A minibinder for a putative pre-16S rRNA nuclease

Our target is a putative pre-16S rRNA nuclease from a Chloroflexota bacterium. Here is its sequence, which may be one domain of the protein: MRWIGVDYGESYIGVAVSNDNNTMAIPKEIILFNNHIMFFTSMLELDAFQGFVVGLPMHLSGHEGVLAEKARKFGTHLNEQFKLKIIYEDERLTSKQSESIPRKKKARYDDIAASIILQQYLDRK

The site combines a helical surface with a neighbouring strand and nearby loops. Facing it is a minibinder of 63 residues, which starts as: MSELERVIEEFLRRMERIAGDDEELKRLAREFVDMARSGRMSVESAKIYAEIMVNAAKKKAAQ

The two are predicted to dock like this:
């Protein structure tokens, strides 16, 4: 059963899905936050998914800030609403070049961001 | 040069052409490179995901 990747935002949510073999993450949609219940309800009616992979925007030191706390609350909400597994994936992808994390200003690429989060999980499982 | 590094070089060349001065798309391209170099992604998976990301980025640029 496939996974749903989620890039949480207060205004927009990026959505990705895995392929049938859970080997590739595919960018799917950028949705308004207020539409997410309807969107995920419709998605889950059409196909079987085992859970959500939610990105955690953590500090490089491993401390969780306000953004990570909000992402965890959103994950709890998704579990309560849909009764599916929630996996949290650390967005500190690698150490090589990550001196500063650019401020997130554009929703335009949120589906791609969600696919990176999901792909990171698929590669480690 | 390894096959993985060839995949990364080609991917970066394509993404630079698409991104121009779009710093957010450049950042996402670097995140892919970091993931591919982590040692957890096979060369075959890197090739496939690179195509997925390039195609998604092209679609965004066309809008």
């Amino acid at each position: 059963m496939r996974w749903i990747g989620v890039d949480y935002g207060e205004s927009y949510i990026g959505v990705a899905v895995s392929n049938d073999n859970n080997t590739m993450a595919i960018p799917k949609e950028i949705i308004l936050f207020n539409n997410h219940i309807m969107f995920f309800t419709s998605m889950l009616e059409l196909d079987a998914f085992q859970g959500f992979v939610v990105g955690l925007p953590m500090h490089l030191s491993g401390h969780e800030g306000v953004l990570a706390e909000k992402a965890r609350k959103f994950g709890t909400h998704l579990n309560e609403q849909f009764k599916l597994k929630i996996i949290y994936e650390d967005e500190r992808l690698t150490s090589k070049q990550s001196e500063s994390i650019p401020r997130k200003k554009k929703a335009r690429y949120d589906d791609i961001a969600a696919s990176i989060i999901l792909q990171q999980y698929l590669d480690r499982k | 040069m390894s096959e993985l590094e060839r995949v990364i070089e080609e991917f970066l060349r394509r993404m630079e052409r698409i991104a121009g001065d779009d710093e957010e798309l450049k950042r996402l391209a670097r995140e892919f490179v970091d993931m591919a170099r982590s040692g957890r992604m096979s060369v075959e998976s890197a090739k496939i995901y690179a195509e997925i990301m390039v195609n998604a980025a092209k679609k965004k640029a066309a809008q």

Every structure and binding outcome here is a computational estimate, and none has been measured.

At the outset, the binder's second and third helices lie against the target helix that carries Ile112, Ser115, Ile116 and Gln119. The third binder helix also reaches the target strand around Met24 to Pro27, while several binder residues gather around Tyr109 in a target loop. Each variant is made from the best design so far, which we call the parent, and all changes are in the binder.

We begin with R40K+I52H, for which the computed result is essentially unaltered binding. In a binder loop, Arg40 grazes the target's Asp123 and Arg124, and lysine grazes only Asp123. On the third helix, Ile52 rests against the target's Met24, Ile26 and Pro27, whereas histidine keeps only Ile26. Elsewhere, binder Ala56 meets target Pro27 and binder Arg27 hydrogen bonds to the backbone of target Ser95, which may compensate. We keep the parent.

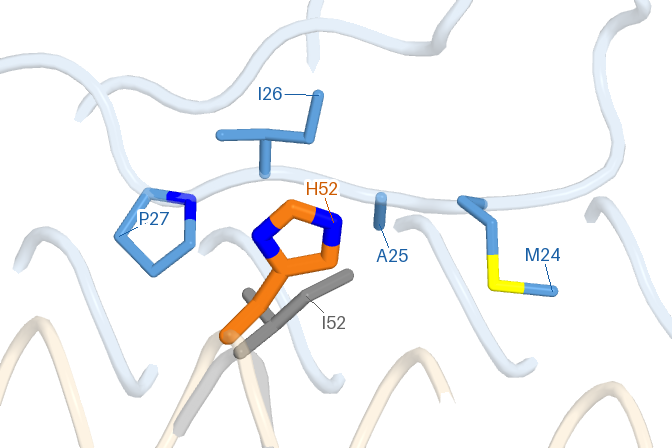
I52H beside target Met24, Ile26 and Pro27, with the old side chain in gray, the new one in orange and the target's residues in blue. The close-ups each come from a single predicted structure, whose polar contacts are dashed; the text counts only contacts that most of the models share.

The binder with I52H alone should bind less avidly than the parent. It cannot be placed reliably on the target, so we have no new contacts to read. Replacing a greasy isoleucine with a more polar ring may loosen the hold on the target strand, though the contacts don't explain why R40K would offset that.

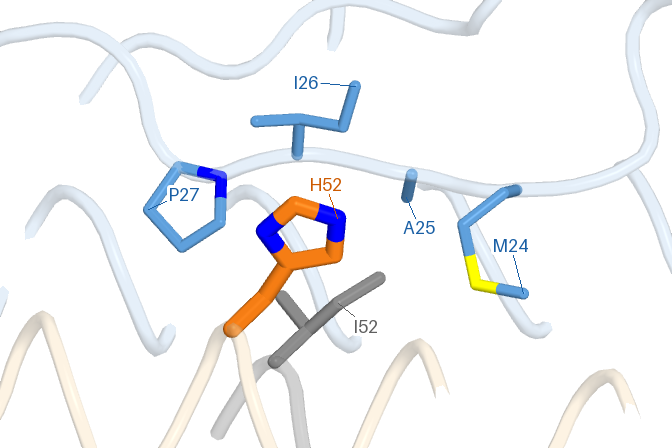
I52H with the target strand from Met24 to Pro27.

The predicted outcome of Y49L+M53L+A56M is a loss of binding. All three changes sit on the third helix. In the parent, Tyr49 touches the target's Ala25, Ser115 and Gln119 and hydrogen bonds to Ser115 and the Ile116 backbone. Binder Met53 covers target Ile112 and Ile116, and binder Ala56 also meets Ile112. The variant has no dependable arrangement, and we cannot divide the blame among its changes.

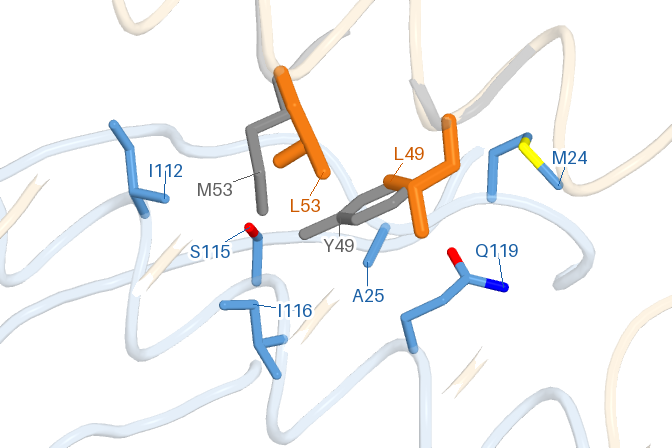
Y49L+M53L laid onto the parent's pose, near target Ala25, Ile112, Ser115, Ile116 and Gln119.

Against the target, the Y49F+I52H variant is predicted to perform better than the parent. Without the hydroxyl, binder Phe49 gives up the tyrosine's hydrogen bonds and settles against the target's Met24, Ser115, Ile116 and Gln119. Binder His52 touches only target Ile26. Since I52H alone was unfavourable, the gain points to Y49F, perhaps because this pocket suits a plain aromatic ring better than a polar tip. This variant becomes the parent.

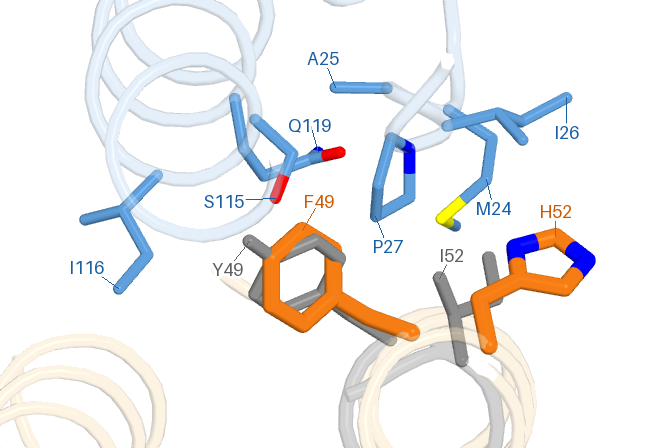
Y49F+I52H among target Met24, Ile26, Ser115, Ile116 and Gln119.

R27W+M53F+K60R is likely an improvement. On the second helix, Arg27 only brushes target Arg103, while tryptophan leans on target Ile101. Binder Phe53 keeps the methionine's contact with target Ile112. Near the end of the third helix, Lys60 already forms a salt bridge with target Asp111; arginine, with its broader charged group, bridges to both Asp111 and Glu29 and touches Ile30. The backbones of binder Ala61 and Gln63 also gain hydrogen bonds to target Arg108. No single change can claim the credit, and all three go forward.

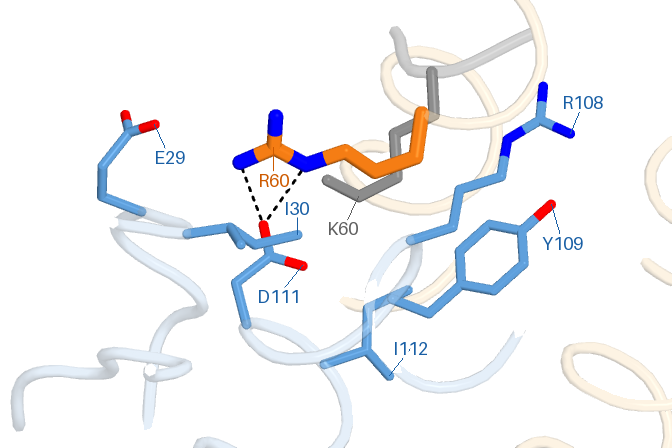
K60R with target Glu29, Ile30, Arg108, Tyr109 and Asp111.

For W27R+R60Y, we compute much weaker binding. Binder Arg27 gives up the tryptophan's contact with target Ile101 and sits near the like charge of target Arg103. Binder Tyr60 still touches the target's Ile30 and Tyr109 and hydrogen bonds to Asp111, but a neutral ring cannot form the salt bridges. The backbone bonds from binder Ala61 and Gln63 also disappear, and a new salt bridge from binder Asp22 to target Arg108 apparently cannot make up the difference.

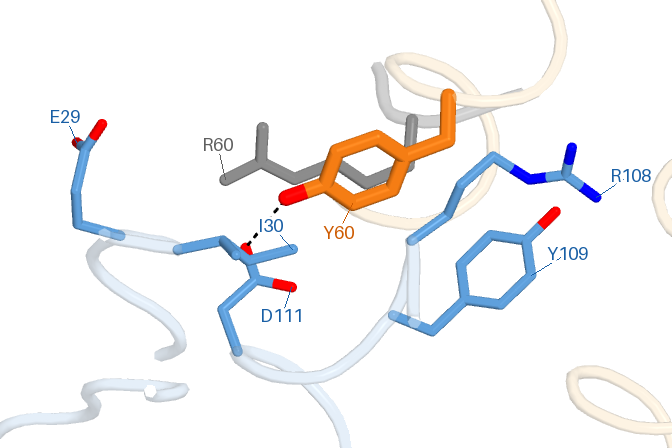
R60Y with target Glu29, Ile30, Tyr109 and Asp111.

The binder with R40K+I48L+A56Y is expected to bind far less avidly than the parent. Position 40 stays at the fringe, and on the third helix Leu48 only skims the target Met24 that isoleucine sat against. Binder Tyr56 keeps the alanine's contacts with target Pro27 and Ile112 and adds a hydrogen bond to the Pro27 backbone. But the binder shifts, and its Leu28 loses target Ile112. The bulky tyrosine may be wedging the surfaces apart, although it is not tested alone.

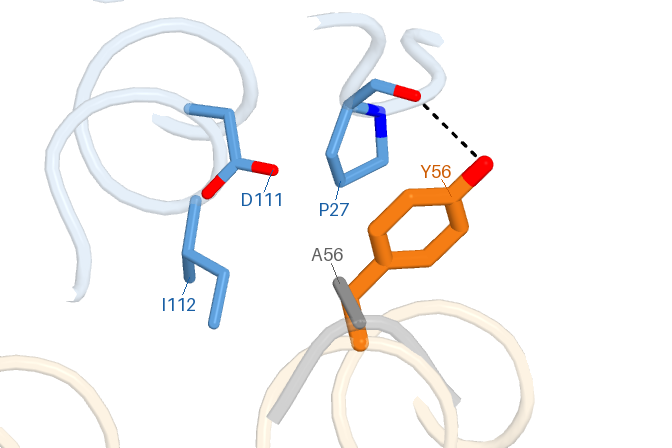
A56Y beside target Pro27, Asp111 and Ile112.

The modelled outcome of M35L is a large loss of binding. On the second helix, Met35 lies against target Gln119, and leucine touches both Gln119 and Gln120. These contacts don't explain the loss. Possibly the flexible, unbranched methionine fits this surface in a way that leucine cannot.

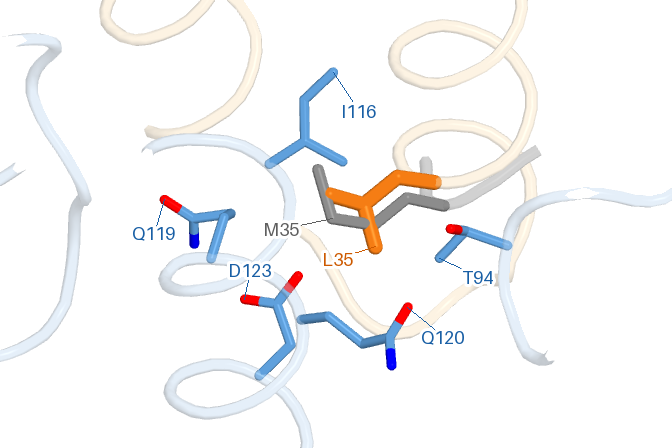
M35L near target Ile116, Gln119, Gln120 and Asp123.

The M35F+R60H variant performs worse than the parent in the prediction. Binder Phe35 spreads from target Gln119 to Gln120 and Asp123. Binder His60 hydrogen bonds to target Asp111 and the Arg108 backbone, but the arginine's salt bridges are gone. Elsewhere, binder Glu31 gains target Ile116 while binder Leu28 loses target Ile112. The missing charge is a plausible cause, though either change could contribute.

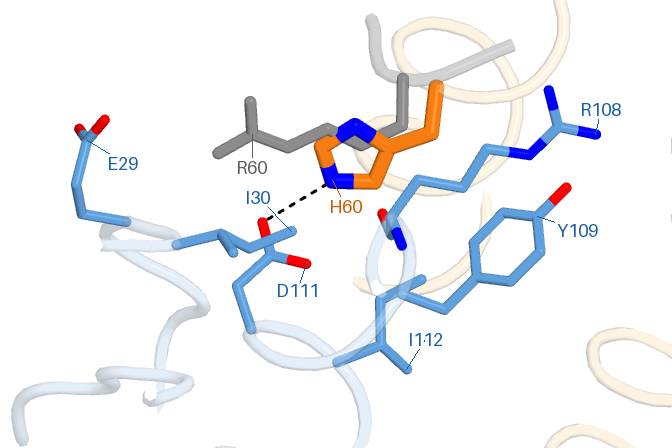
R60H with target Glu29, Arg108, Tyr109 and Asp111.

E31Q is likely a step forward. On the second helix, Glu31 makes only glancing contact with the target's Thr94 and Ile116. Glutamine has nearly the same shape, but its amide is neutral and can donate a hydrogen bond, and here it bonds to Thr94. Binder Trp27 also picks up target Pro102. A neutral group may be easier than a charge to tuck against this surface. We carry E31Q into the new parent.

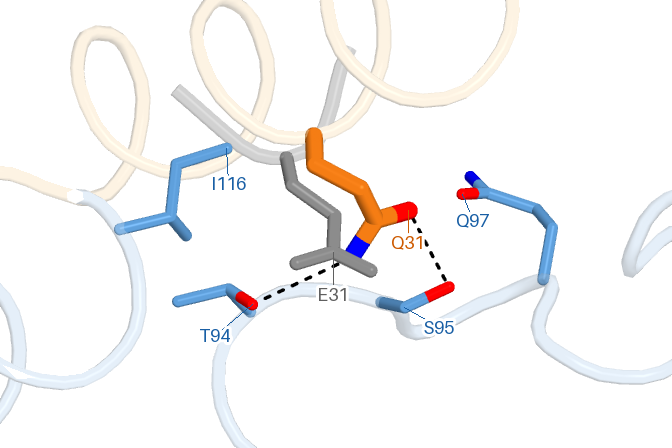
E31Q near target Thr94, Ser95, Gln97 and Ile116.

With R60W, the computed binding is much weaker. The parent's Arg60 pairs with target Glu29 and Asp111 while lying along Ile30, Arg108 and Tyr109, and with tryptophan no trustworthy complex emerges. Together with the tyrosine and histidine variants, this single change suggests that a ring cannot stand in for a long, positively charged side chain here.

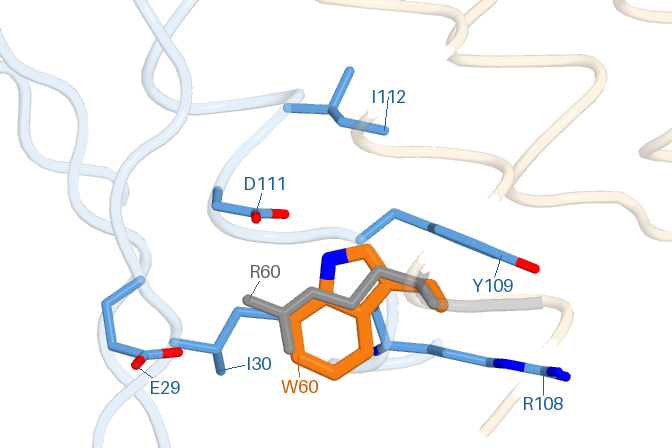
R60W laid onto the parent's pose, with target Glu29, Ile30, Arg108, Tyr109 and Asp111.

The binder with F49L is predicted to bind far less avidly than the parent. Its Phe49 had spanned the target's Met24 on the strand and Ser115, Ile116 and Gln119 on the helix, and the leucine version cannot be positioned with any certainty. Leucine is hydrophobic too, so the ring's size and flat shape probably matter.

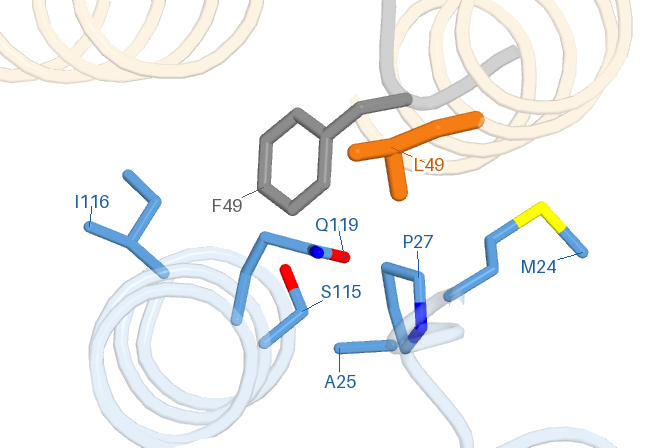
F49L among target Met24, Ser115, Ile116 and Gln119.

The predicted outcome of W27R is a gain in binding. Tryptophan touches the target's Ile101 and Pro102, while arginine keeps only Ile101, and binder Arg60 no longer lies along target Arg108. The contacts offer no clear reason for the gain. It does suggest that R60Y was the trouble in W27R+R60Y, although that variant also lacked E31Q. This is our new parent, with position 27 back to its starting residue.

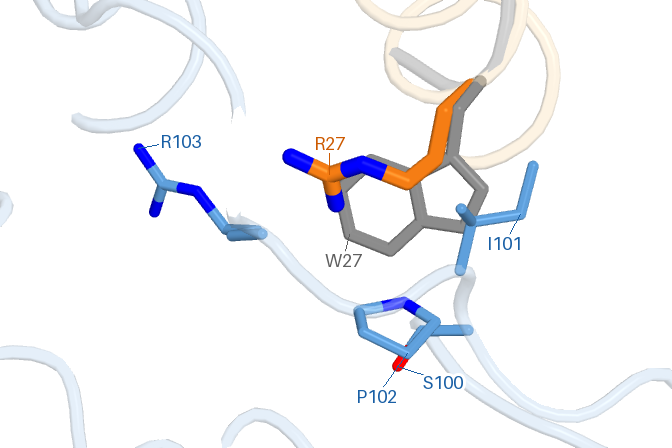
W27R beside target Ser100, Ile101, Pro102 and Arg103.

Against the target, the F49Y variant is expected to perform far worse than the parent. Restoring the hydroxyl leaves the binder without a reliable placement, where phenylalanine sat against target Met24, Ser115, Ile116 and Gln119. Tyrosine made hydrogen bonds in the starting design, but we can infer that they do not repay the cost of accommodating its polar tip.

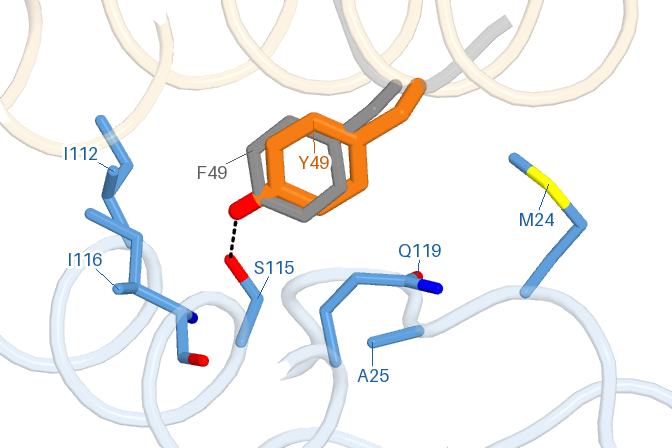
F49Y among target Met24, Ala25, Ser115, Ile116 and Gln119.

A56E is likely a major setback. Binder Ala56 fits against target Pro27 and Ile112. Glutamate keeps Ile112, loses Pro27 and brings a negative charge close to target Asp111. Binder Arg60 loses target Ile30, and binder Ala61 loses its backbone bond to target Arg108, although binder Asp22 and Arg60 make new polar contacts with that arginine. Repulsion and added bulk are both plausible causes.

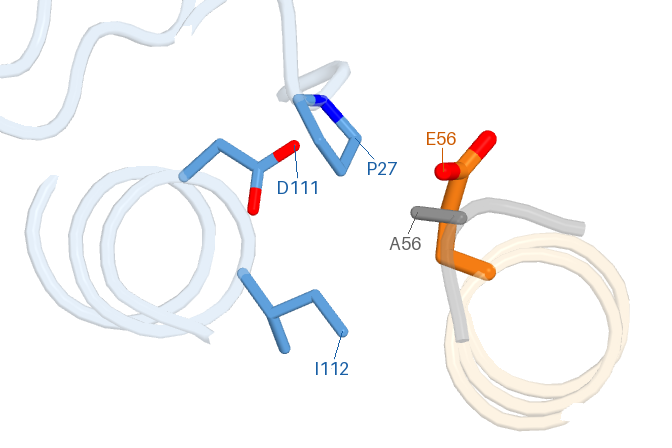
A56E beside target Pro27, Asp111 and Ile112.

For L25T+F32H+F53V, the calculation gives much weaker binding. In the parent's second helix, Leu25 rests on target Tyr109 and Phe32 just reaches target Ile116, while Phe53 on the third covers target Ile112. Each replacement is smaller or more polar, and the resulting complex is too uncertain to read. The changes may erode the interface or the binder's own core, and we cannot separate their effects.

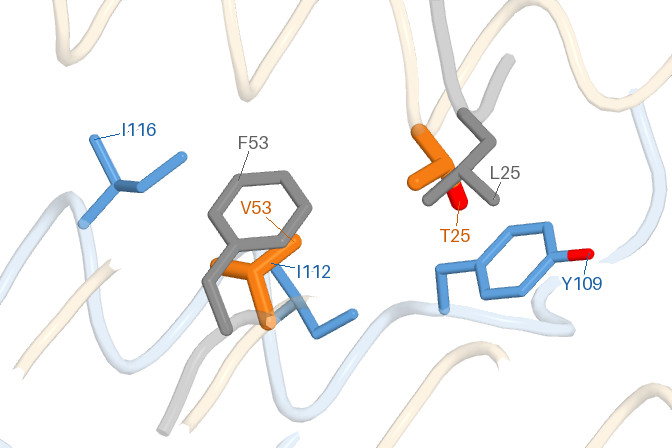
L25T+F53V laid onto the parent's pose, with target Tyr109, Ile112 and Ile116.

The best design overall is therefore the one produced by the single change W27R. It differs from the start by E31Q+Y49F+I52H+M53F+K60R and is predicted to bind far better, with a confidently modelled interface. Its sequence is: MSELERVIEEFLRRMERIAGDDEELKRLARQFVDMARSGRMSVESAKIFAEHFVNAAKKRAAQ

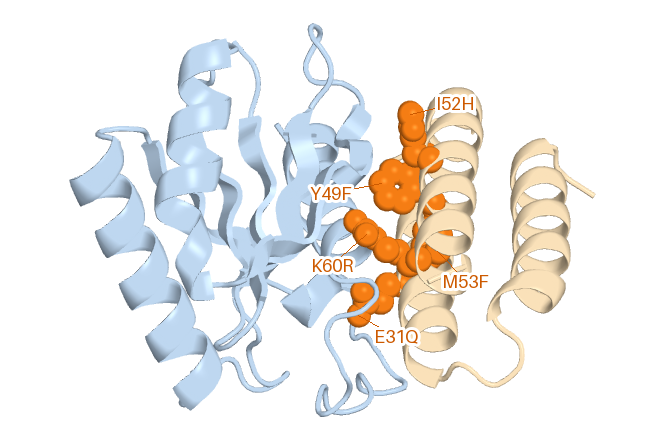
The whole final complex, with the target in pale blue, the binder in pale orange and the side chains that differ from the start as orange spheres.

So what does this target want from a binder? The predictions favour a hydrophobic centre, with phenylalanine at binder position 49 between the target's strand and helix, and binder Leu28 and Phe53 against target Ile112. Binder Asp22, Glu24, Leu25 and Leu28 surround target Tyr109, while Ile48 and His52 cover the target strand. Among these, Phe49 has the firmest support; Phe53 arrived in company, and His52 shows no benefit of its own.

Around that centre, the predictions favour arginine at binder position 60 to pair with target Glu29 and Asp111, a small alanine at 56, methionine at 35 beside target Gln119, and neutral glutamine at 31 beside target Thr94. With that glutamine present, they prefer arginine to tryptophan at 27. They argue against leucine or tyrosine at 49, leucine at 35, rings at 60, and a negative charge, and probably bulk, at 56.